User: The target is Immunity protein 51, from Actinomycetes.

Target sequence: MDGVEVAEIAPGEYSLSLAAGTTDVDDVISELGHEPNGYFWEGIVELLVRSEAPTLEGRFSSDPEAGAFYATSTDRNALDDLAVLLHAVAADGHRLRRLVKFAEANGFEFDD

Starting antibody Fv, numbered sequentially along each chain: VH: EVQLVESGGGLIQPGGSLRLSCAASGFLLQWARMSWVRQAPGKGLEWVSVIKVLGQTYYADSVKGRFTISRDNSKNTLYLQMSSLRAEDTAVYYCARNRKARFEYWGQGTMVTVSS VL: DIQMTQSPFTLSASVGDRVTITCRASQSNNEYFNWYQQKPGKAPKLLIYAVDNLNSGVPSRFSGSESGTDFTLTISSLQPEDFATYYCQQEHRHRFTFGQGTKVEIK

A model of the two together, with the target as the first chain:
Amino acid sequence: MDGVEVAEIAPGEYSLSLAAGTTDVDDVISELGHEPNGYFWEGIVELLVRSEAPTLEGRFSSDPEAGAFYATSTDRNALDDLAVLLHAVAADGHRLRRLVKFAEANGFEFDD
Amino acid sequence: EVQLVESGGGLIQPGGSLRLSCAASGFLLQWARMSWVRQAPGKGLEWVSVIKVLGQTYYADSVKGRFTISRDNSKNTLYLQMSSLRAEDTAVYYCARNRKARFEYWGQGTMVTVSS
Amino acid sequence: DIQMTQSPFTLSASVGDRVTITCRASQSNNEYFNWYQQKPGKAPKLLIYAVDNLNSGVPSRFSGSESGTDFTLTISSLQPEDFATYYCQQEHRHRFTFGQGTKVEIK
Repeated sequence: MDGVEVAEIAPGEYSLSLAAGTTDVDDVISELGHEPNGYFWEGIVELLVRSEAPTLEGRFSSDPEAGAFYATSTDRNALDDLAVLLHAVAADGHRLRRLVKFAEANGFEFDD
Repeated sequence: EVQLVESGGGLIQPGGSLRLSCAASGFLLQWARMSWVRQAPGKGLEWVSVIKVLGQTYYADSVKGRFTISRDNSKNTLYLQMSSLRAEDTAVYYCARNRKARFEYWGQGTMVTVSS
Repeated sequence: DIQMTQSPFTLSASVGDRVTITCRASQSNNEYFNWYQQKPGKAPKLLIYAVDNLNSGVPSRFSGSESGTDFTLTISSLQPEDFATYYCQQEHRHRFTFGQGTKVEIK
């Protein structure tokens, strides 16, 4: 649903995925001078967790690719909570713009 | 301008412990991916450890369980806590800022010598 | 982990020569293959990132290329300041691997 999915990939191990280049905000990403790839979305995740959900720090591992962002964990609830945040940004260009502006103000550099 | 300055190296006996520091300036370390890379005298480069923006850490197999990478964002300083040191840990230790799976900025290094 | 075999270990050349250094990777990962220059007593310096992109300030005589799992650094016309050791490097799943190094000596 909406390109953000959480699935069990092995007994007790879960993966969150977001297919890059398929979101409602891709044009906004490009307008802001970024690439809508998994590395950009890793940066968005880092910003969201640091600014809005610090209790998620340390509860998952990220593994971005050119075509998708992935996060893995044995803690499904952490990935479910992350999925809610990520979905909201992927559907809201105004929120995306605010996050990118926040990144610039803090000297954060996307790996896209 | 980005600068990275390592310190804390020295002579230590096998089995000992040592903490290296890397003072960063020109950027906020809390928003960066940082690594330690070492080079034994006369040898090549060997990656040691990385810490990502959200605090996930990864280690080379040769140091896993003995070394801990960490940071203090209020001091803009990266650390490498080394324990159970061995002669083969003798090296110059560099801190480096990562970007897109590469080491874009490097410090000048600090020498660690592990010898009886 | 991706294994890297760099060759040659040592290379002697004259100013103006074309110099070629090769790394063979056990797996291909074109997006994350990088080259570094290190002069004696100094920290390494990024030369080339993502196979063939020159880092800021790197002279255009340096270039990178790939063919399958072979990655090549070329210096088109060697200069006296190019005396250094060169390393290839790749990342896979948050772990980093360097080649063994190639020392370029100026005759």

Expert: All structures and binding outcomes here are computational predictions, and none comes from an assay.

User: Heavy K100, in CDR-H3, lies against the target's D111 and D112 and hydrogen-bonds to both. Is heavy K100Q something I'd regret ordering, binding-wise?

Expert: Not really; predicted binding is about unchanged, and the starting design remains the baseline. Glutamine keeps hydrogen bonds to both residues, though heavy W31 slips off the target's F102. The lysine's charge appears dispensable.

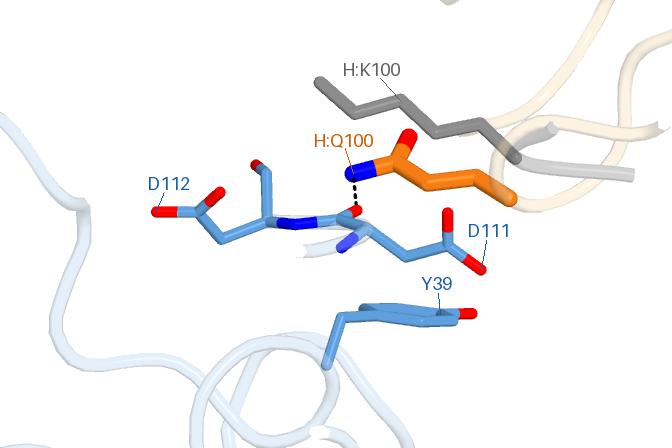
Heavy K100Q beside the target's Y39, D111 and D112, with the old side chain gray, the new one orange and target residues blue. Throughout, dashed lines are the polar contacts of just the one model drawn; the text counts only contacts that most of the models share.

User: Heavy W31, in CDR-H1, nestles among the target's L47, R50, F102, N106 and F108. Characterise the effect of heavy W31F on binding.

Expert: Unfavourable: predicted binding suffers. Phenylalanine still meets R50, F102 and N106 but loses L47 and F108. The smaller ring probably covers too little of this largely hydrophobic patch.

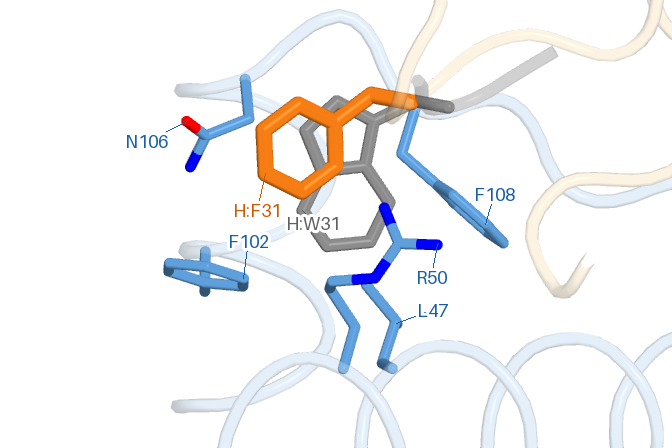
Heavy W31F with the target's L47, R50, F102, N106 and F108.

User: Heavy Q56 hydrogen-bonds to the backbone of the target's F60, heavy R97 forms a salt bridge with its E109, and light Y32 rests against and hydrogen-bonds to its Y39. Would heavy Q56R+R97M with light Y32I disrupt binding?

Expert: Yes, modelled binding is weaker. Heavy R56 keeps the F60 bond and adds contact with S61, but neither heavy M97 nor light I32 holds on to the target. Losing those polar interactions may explain it, though the changes cannot be separated here.

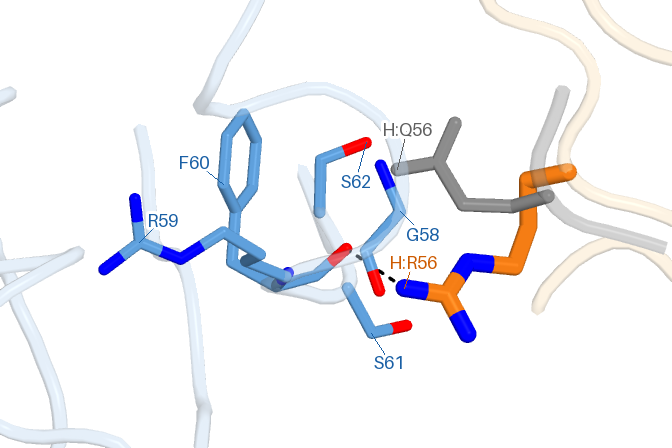
Heavy Q56R beside the target's F60, S61 and S62.

User: Heavy K52 pairs with the target's E42 and hydrogen-bonds to S62, heavy Q56 bonds to F60, and heavy R99 pairs with E109. Does heavy K52R+Q56E+R99F confer improved recognition?

Expert: No; predicted recognition is much the same, so the baseline stays. Heavy R52 gives up S62 but bridges E42 and E46, heavy E56 hydrogen-bonds to S61, and heavy F99 leans on E109 without a charge pairing. Gains and losses may cancel.

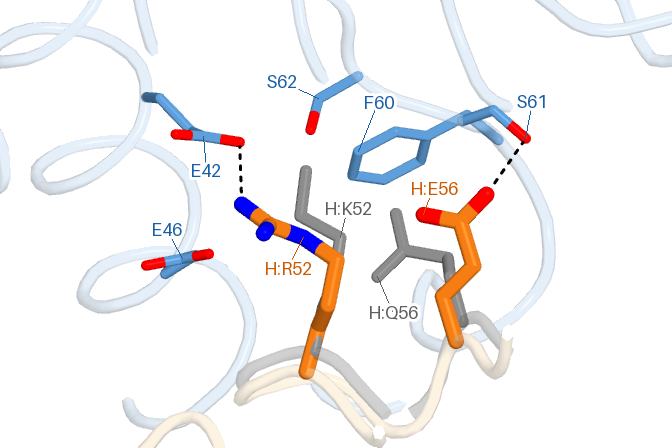
Heavy K52R+Q56E with the target's E42, E46, F60, S61 and S62.

User: Heavy W31 covers the patch around the target's F102 and F108, and light Y32 engages its Y39. Does heavy W31L with light Y32V make the binder stickier?

Expert: No, it is predicted to be far less sticky. Heavy L31 touches N106, G107 and F108 but misses L47, R50 and F102, while light V32 has no lasting contact. Smaller aliphatic side chains probably cannot replace the broad rings, though each change's share is unknown.

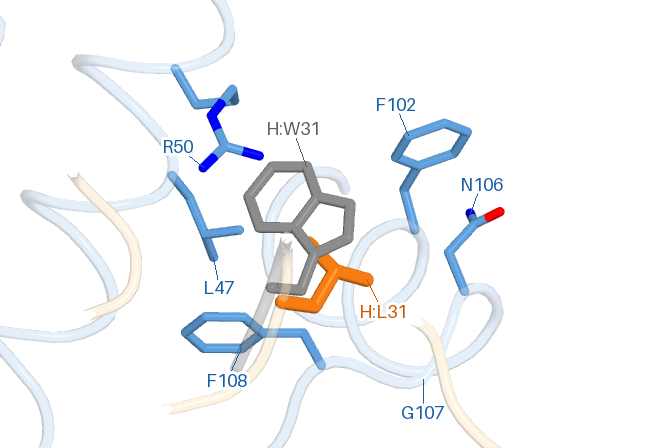
Heavy W31L with the target's L47, R50, F102, N106, G107 and F108.

User: In CDR-H2, heavy L54 sits against the target's E46, V49 and E57, and heavy Y58 grazes its S61. Would I regret ordering changes to both and to heavy W31 on its hydrophobic patch, as heavy W31Q+L54F+Y58F?

Expert: Probably; predicted binding gets far worse. No reliable bound arrangement emerges, so there are no new contacts to read. Polar glutamine on that patch is a plausible cause, but the other changes may contribute.

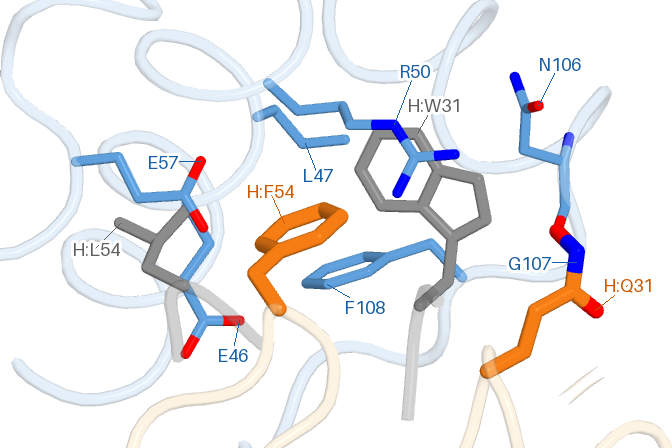
Heavy L54F+W31Q with the target's E46, L47, R50, E57 and F108.

User: Heavy R97, in CDR-H3, makes a salt bridge with the target's E109. How would you characterise the effect of heavy R97I?

Expert: Neutral: computed binding is essentially unaltered, and the baseline stands. Isoleucine makes no persistent contact, so this bridge seems expendable, perhaps because heavy R99 also pairs with E109.

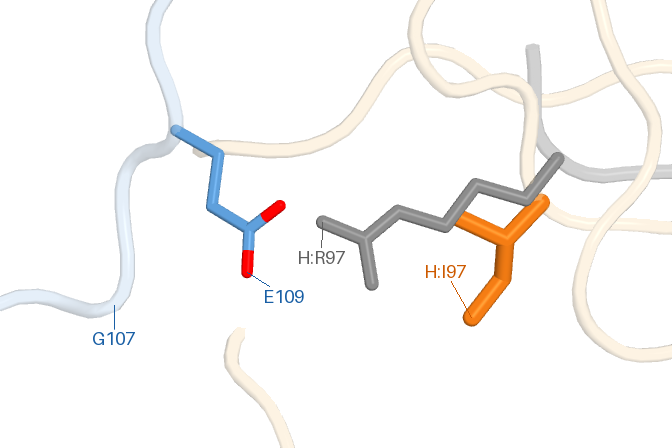
Heavy R97I near the target's G107 and E109.

User: Heavy L28 brushes the target's N106, heavy W31 occupies the adjoining patch, and heavy R97 pairs with E109. Would heavy L28V+W31L+R97E disrupt binding?

Expert: Yes, predicted binding is severely disrupted, and the binder cannot be placed with any certainty. Removing the tryptophan while putting a negative charge near E109 could hurt on both fronts, although no change is isolated.

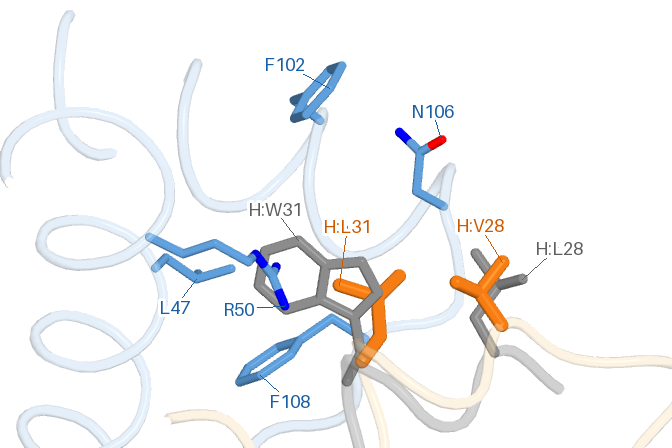
Heavy W31L+L28V with the target's L47, R50, F102, N106 and F108.

User: Heavy K52 engages the target's E42 and S62, heavy L54 meets E46, V49 and E57, and light R93 has no stable contact. Does heavy K52R+L54Y with light R93Y improve recognition?

Expert: No, predicted recognition worsens. Heavy R52 bridges E42, E46 and D111, heavy Y54 trades E57 for F60 and S62, and light Y93 skims D63, P64 and E65. Meanwhile the backbones of heavy Q30 and V53 lose their hydrogen bonds to the target's R50, although Q30 bonds to it in another way. The bulkier tyrosine at heavy 54 may be nudging the loops out of place.

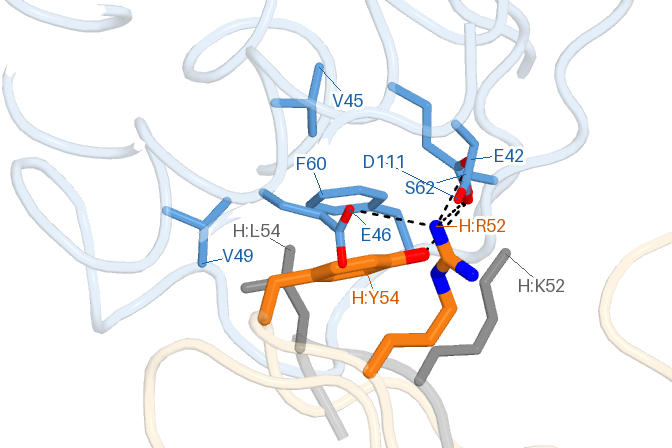
Heavy L54Y+K52R with the target's E42, E46, V49, F60, S62 and D111.

User: With heavy W31 against the target's F102 and F108, and heavy R97 paired with E109, does heavy W31S+R97I make the binder stickier?

Expert: No, far less sticky by prediction, with no dependable model of the complex. Since heavy R97I alone is neutral, W31S is the likely cause. Serine is small and polar, and would leave the hydrophobic patch uncovered.

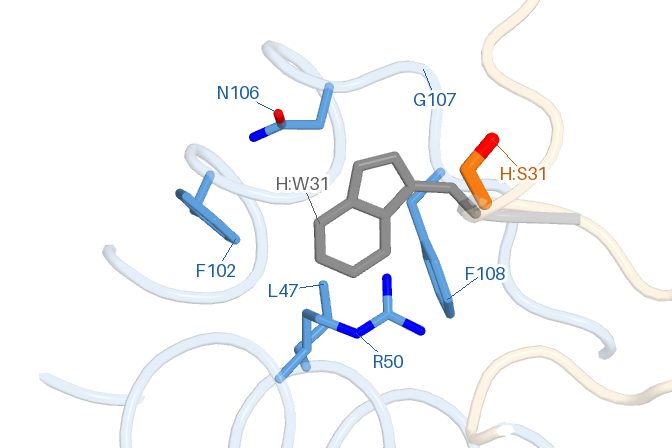
Heavy W31S, laid onto the baseline's pose, with the target's L47, R50, F102, N106 and F108.

User: Heavy R33 bridges the target's E46 and D111. Heavy V53 rests against E46 and bonds through its backbone to R50, while light R93 is unengaged. Is heavy R33A+V53L with light R93N an order I'd regret?

Expert: Probably; expected binding falls sharply, and the predictions give no trustworthy placement. Alanine cannot form salt bridges and leucine may crowd the target's helix, but this trial cannot assign the blame.

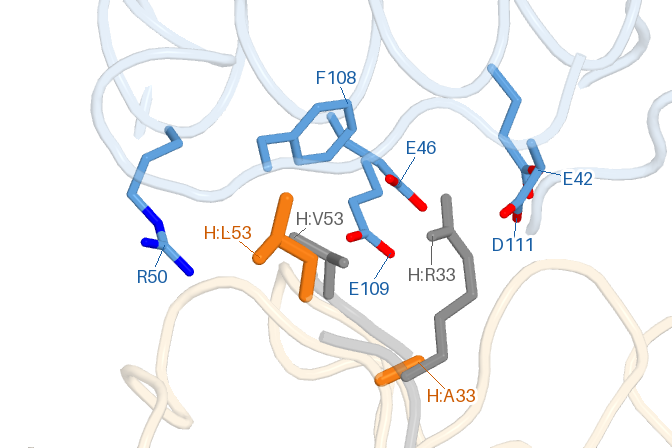
Heavy V53L+R33A with the target's E42, E46, R50, F108 and D111.

User: Heavy K100 lies along the target's terminal D111 and D112. Characterise the effect of heavy K100R.

Expert: Favourable: predicted binding improves, and this becomes the baseline. Arginine keeps the same contacts, and heavy Q56 now rests against the target's S61. Its broad guanidinium group may suit the acidic tail better than lysine or glutamine does, but the contacts do not clearly explain the gain.

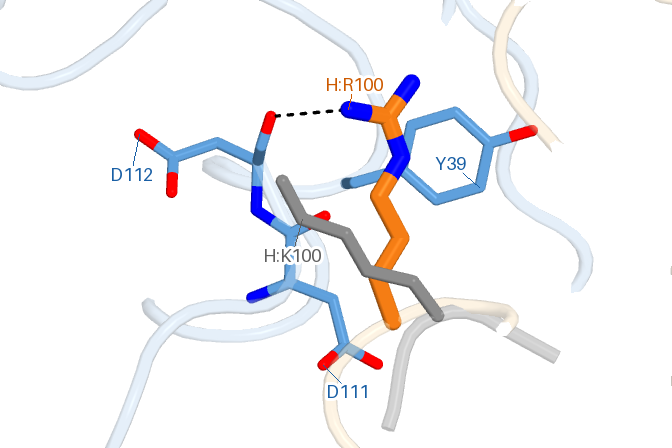
Heavy K100R beside the target's Y39, D111 and D112.

User: Heavy V53 sits against the target's E46, with its backbone bonded to R50. Would heavy V53E disrupt binding?

Expert: Yes, modelled binding is far weaker, and no convincing complex forms. This single change replaces a compact hydrophobic side chain with a carboxylate next to E46. Charge repulsion and the cost of shielding that charge from water are likely reasons.

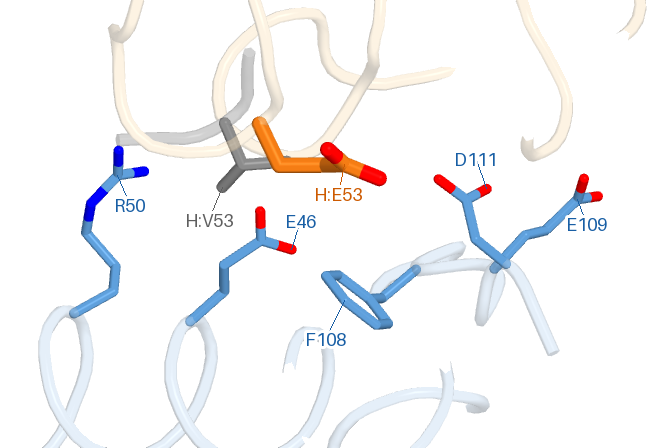
Heavy V53E, laid onto the baseline's pose, with the target's E46, R50, F108, E109 and D111.

User: Heavy Q56 now leans on the target's S61, and heavy R99 pairs with E109. Does heavy Q56E+R99K confer improved recognition?

Expert: Yes, predicted recognition improves, and both changes join heavy K100R in the baseline. Heavy E56 adds a hydrogen bond to S61 and heavy K99 keeps the E109 bridge, though light Y32 no longer lies against Y39. A carboxylate is a good acceptor for serine's hydroxyl, but Q56E also appears in a neutral combination, so neither change earns sole credit.

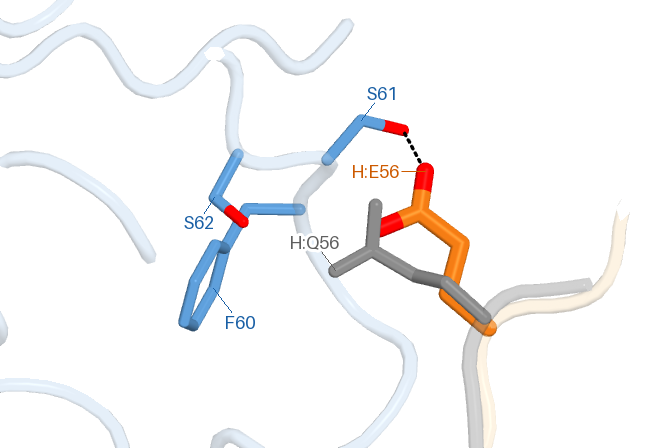
Heavy Q56E beside the target's F60, S61 and S62.

User: In this baseline, heavy R33 forms salt bridges with the target's E42, E46 and D111. Does heavy R33K make the binder stickier?

Expert: No, it is predicted to be about equally sticky, and arginine stays. Yet lysine makes no consistent contact, and heavy K99 loses its bridge to E109. The contacts do not explain this tolerance; perhaps a positive charge near the acidic cluster suffices.

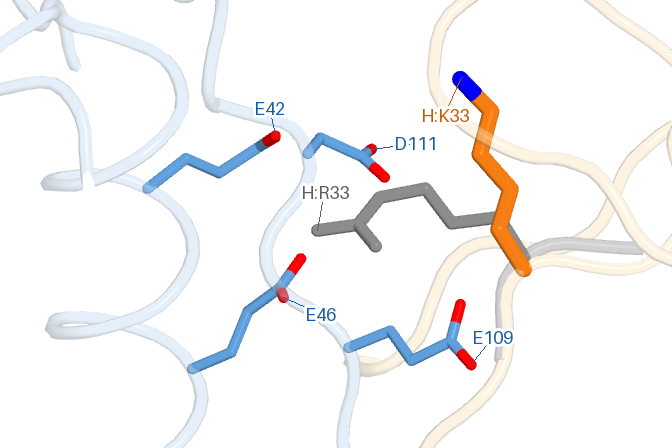
Heavy R33K with the target's E42, E46, E109 and D111.

User: Heavy Q30 bonds through its backbone to the target's R50, while heavy A32 and light E91, in CDR-L3, have no regular contact. Would I regret ordering heavy Q30E+A32K with light E91R?

Expert: No, it improves predicted binding, and all three enter the baseline. Heavy E30 keeps the R50 bond. Heavy K32 forms a salt bridge with E109 and hydrogen-bonds to the backbone of G107. Light R91 lies against Y39, hydrogen-bonds to it and pairs with D111. Elsewhere, heavy V53 gains the target's F108, while heavy W31 loses L47 and heavy L54 loses E57. Turning idle positions into partners for acidic residues probably helps, though no change is tested alone.

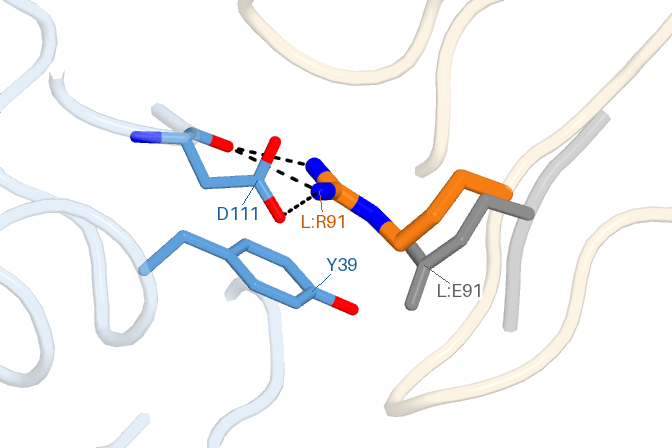
Light E91R with the target's Y39 and D111, the old binder laid onto the new pose.

User: Heavy E30 has that backbone bond to the target's R50, heavy L54 meets E46 and V49, and heavy E104 makes no firm contact. How would you characterise heavy E30D+L54Y+E104N?

Expert: Strongly unfavourable: predicted binding suffers badly. Heavy D30 swaps the backbone bond for a salt bridge with R50, heavy Y54 additionally reaches E57, and heavy N104 stays unengaged. Heavy R97 pairs with E109, but heavy K32 loses its bridge there and heavy V53 its bond to R50. As in the earlier combination containing L54Y, the backbone hold on R50 is lost, which suggests, without proving, that tyrosine displaces the loops.

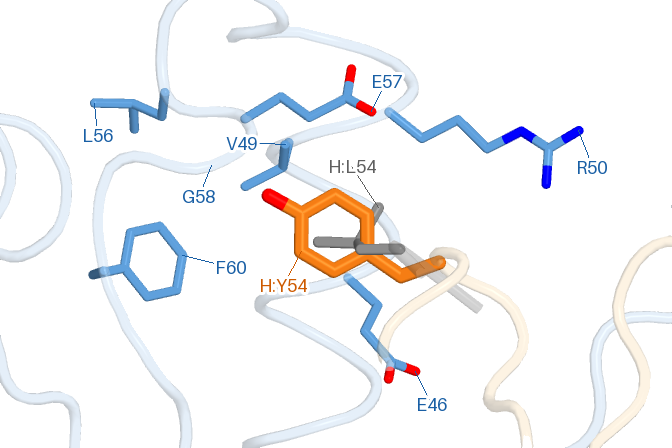
Heavy L54Y with the target's E46, V49, R50 and E57.

User: Which design is best overall?

Expert: The one carrying heavy Q30E+A32K+Q56E+R99K+K100R and light E91R. It is predicted to bind far better than the starting design, with a confidently modelled interface.

Final sequence: VH: EVQLVESGGGLIQPGGSLRLSCAASGFLLEWKRMSWVRQAPGKGLEWVSVIKVLGETYYADSVKGRFTISRDNSKNTLYLQMSSLRAEDTAVYYCARNKRARFEYWGQGTMVTVSS VL: DIQMTQSPFTLSASVGDRVTITCRASQSNNEYFNWYQQKPGKAPKLLIYAVDNLNSGVPSRFSGSESGTDFTLTISSLQPEDFATYYCQQRHRHRFTFGQGTKVEIK

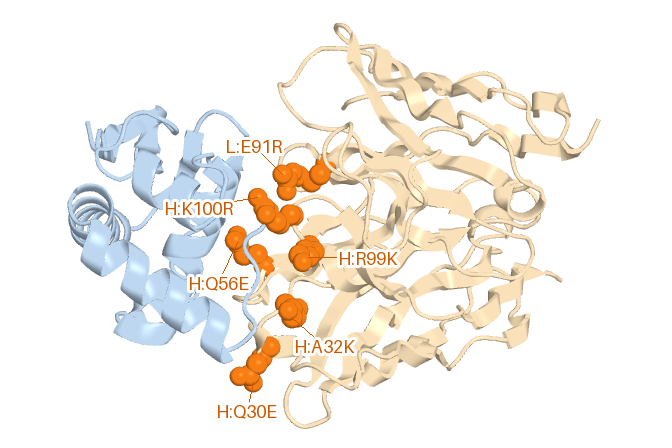
The whole final complex, with the target pale blue, the binder pale orange and side chains that differ from the start as orange spheres.

User: What does this target want from a binder?

Expert: The predictions favour a hydrophobic anchor surrounded by mostly positive side chains. Tryptophan at heavy 31 covers the target's R50, F102, N106 and F108. Beside it, compact valine at heavy 53 and leucine at heavy 54 fit against the helix bearing E46 and V49, while the backbones of heavy 30 and 53 hold R50.

For the acidic surface, they favour lysine at heavy 32 and 99 by E109, a basic residue at heavy 33 near E46 and D111, and lysine at heavy 52 by E42. Arginine suits heavy 100, at D111 and D112, and light 91, at Y39 and D111. Glutamate at heavy 56 fits S61 and S62. Several of these preferences rest on combined changes, and the E109 bridge from heavy 97 appears optional.

The predictions argue most clearly against shrinking heavy W31 or placing an acid at heavy 53. More tentatively, they disfavour aromatic residues at heavy 54, aliphatic replacements for light Y32, and changes that gain side-chain contacts at the expense of the backbone bonds to the target's R50.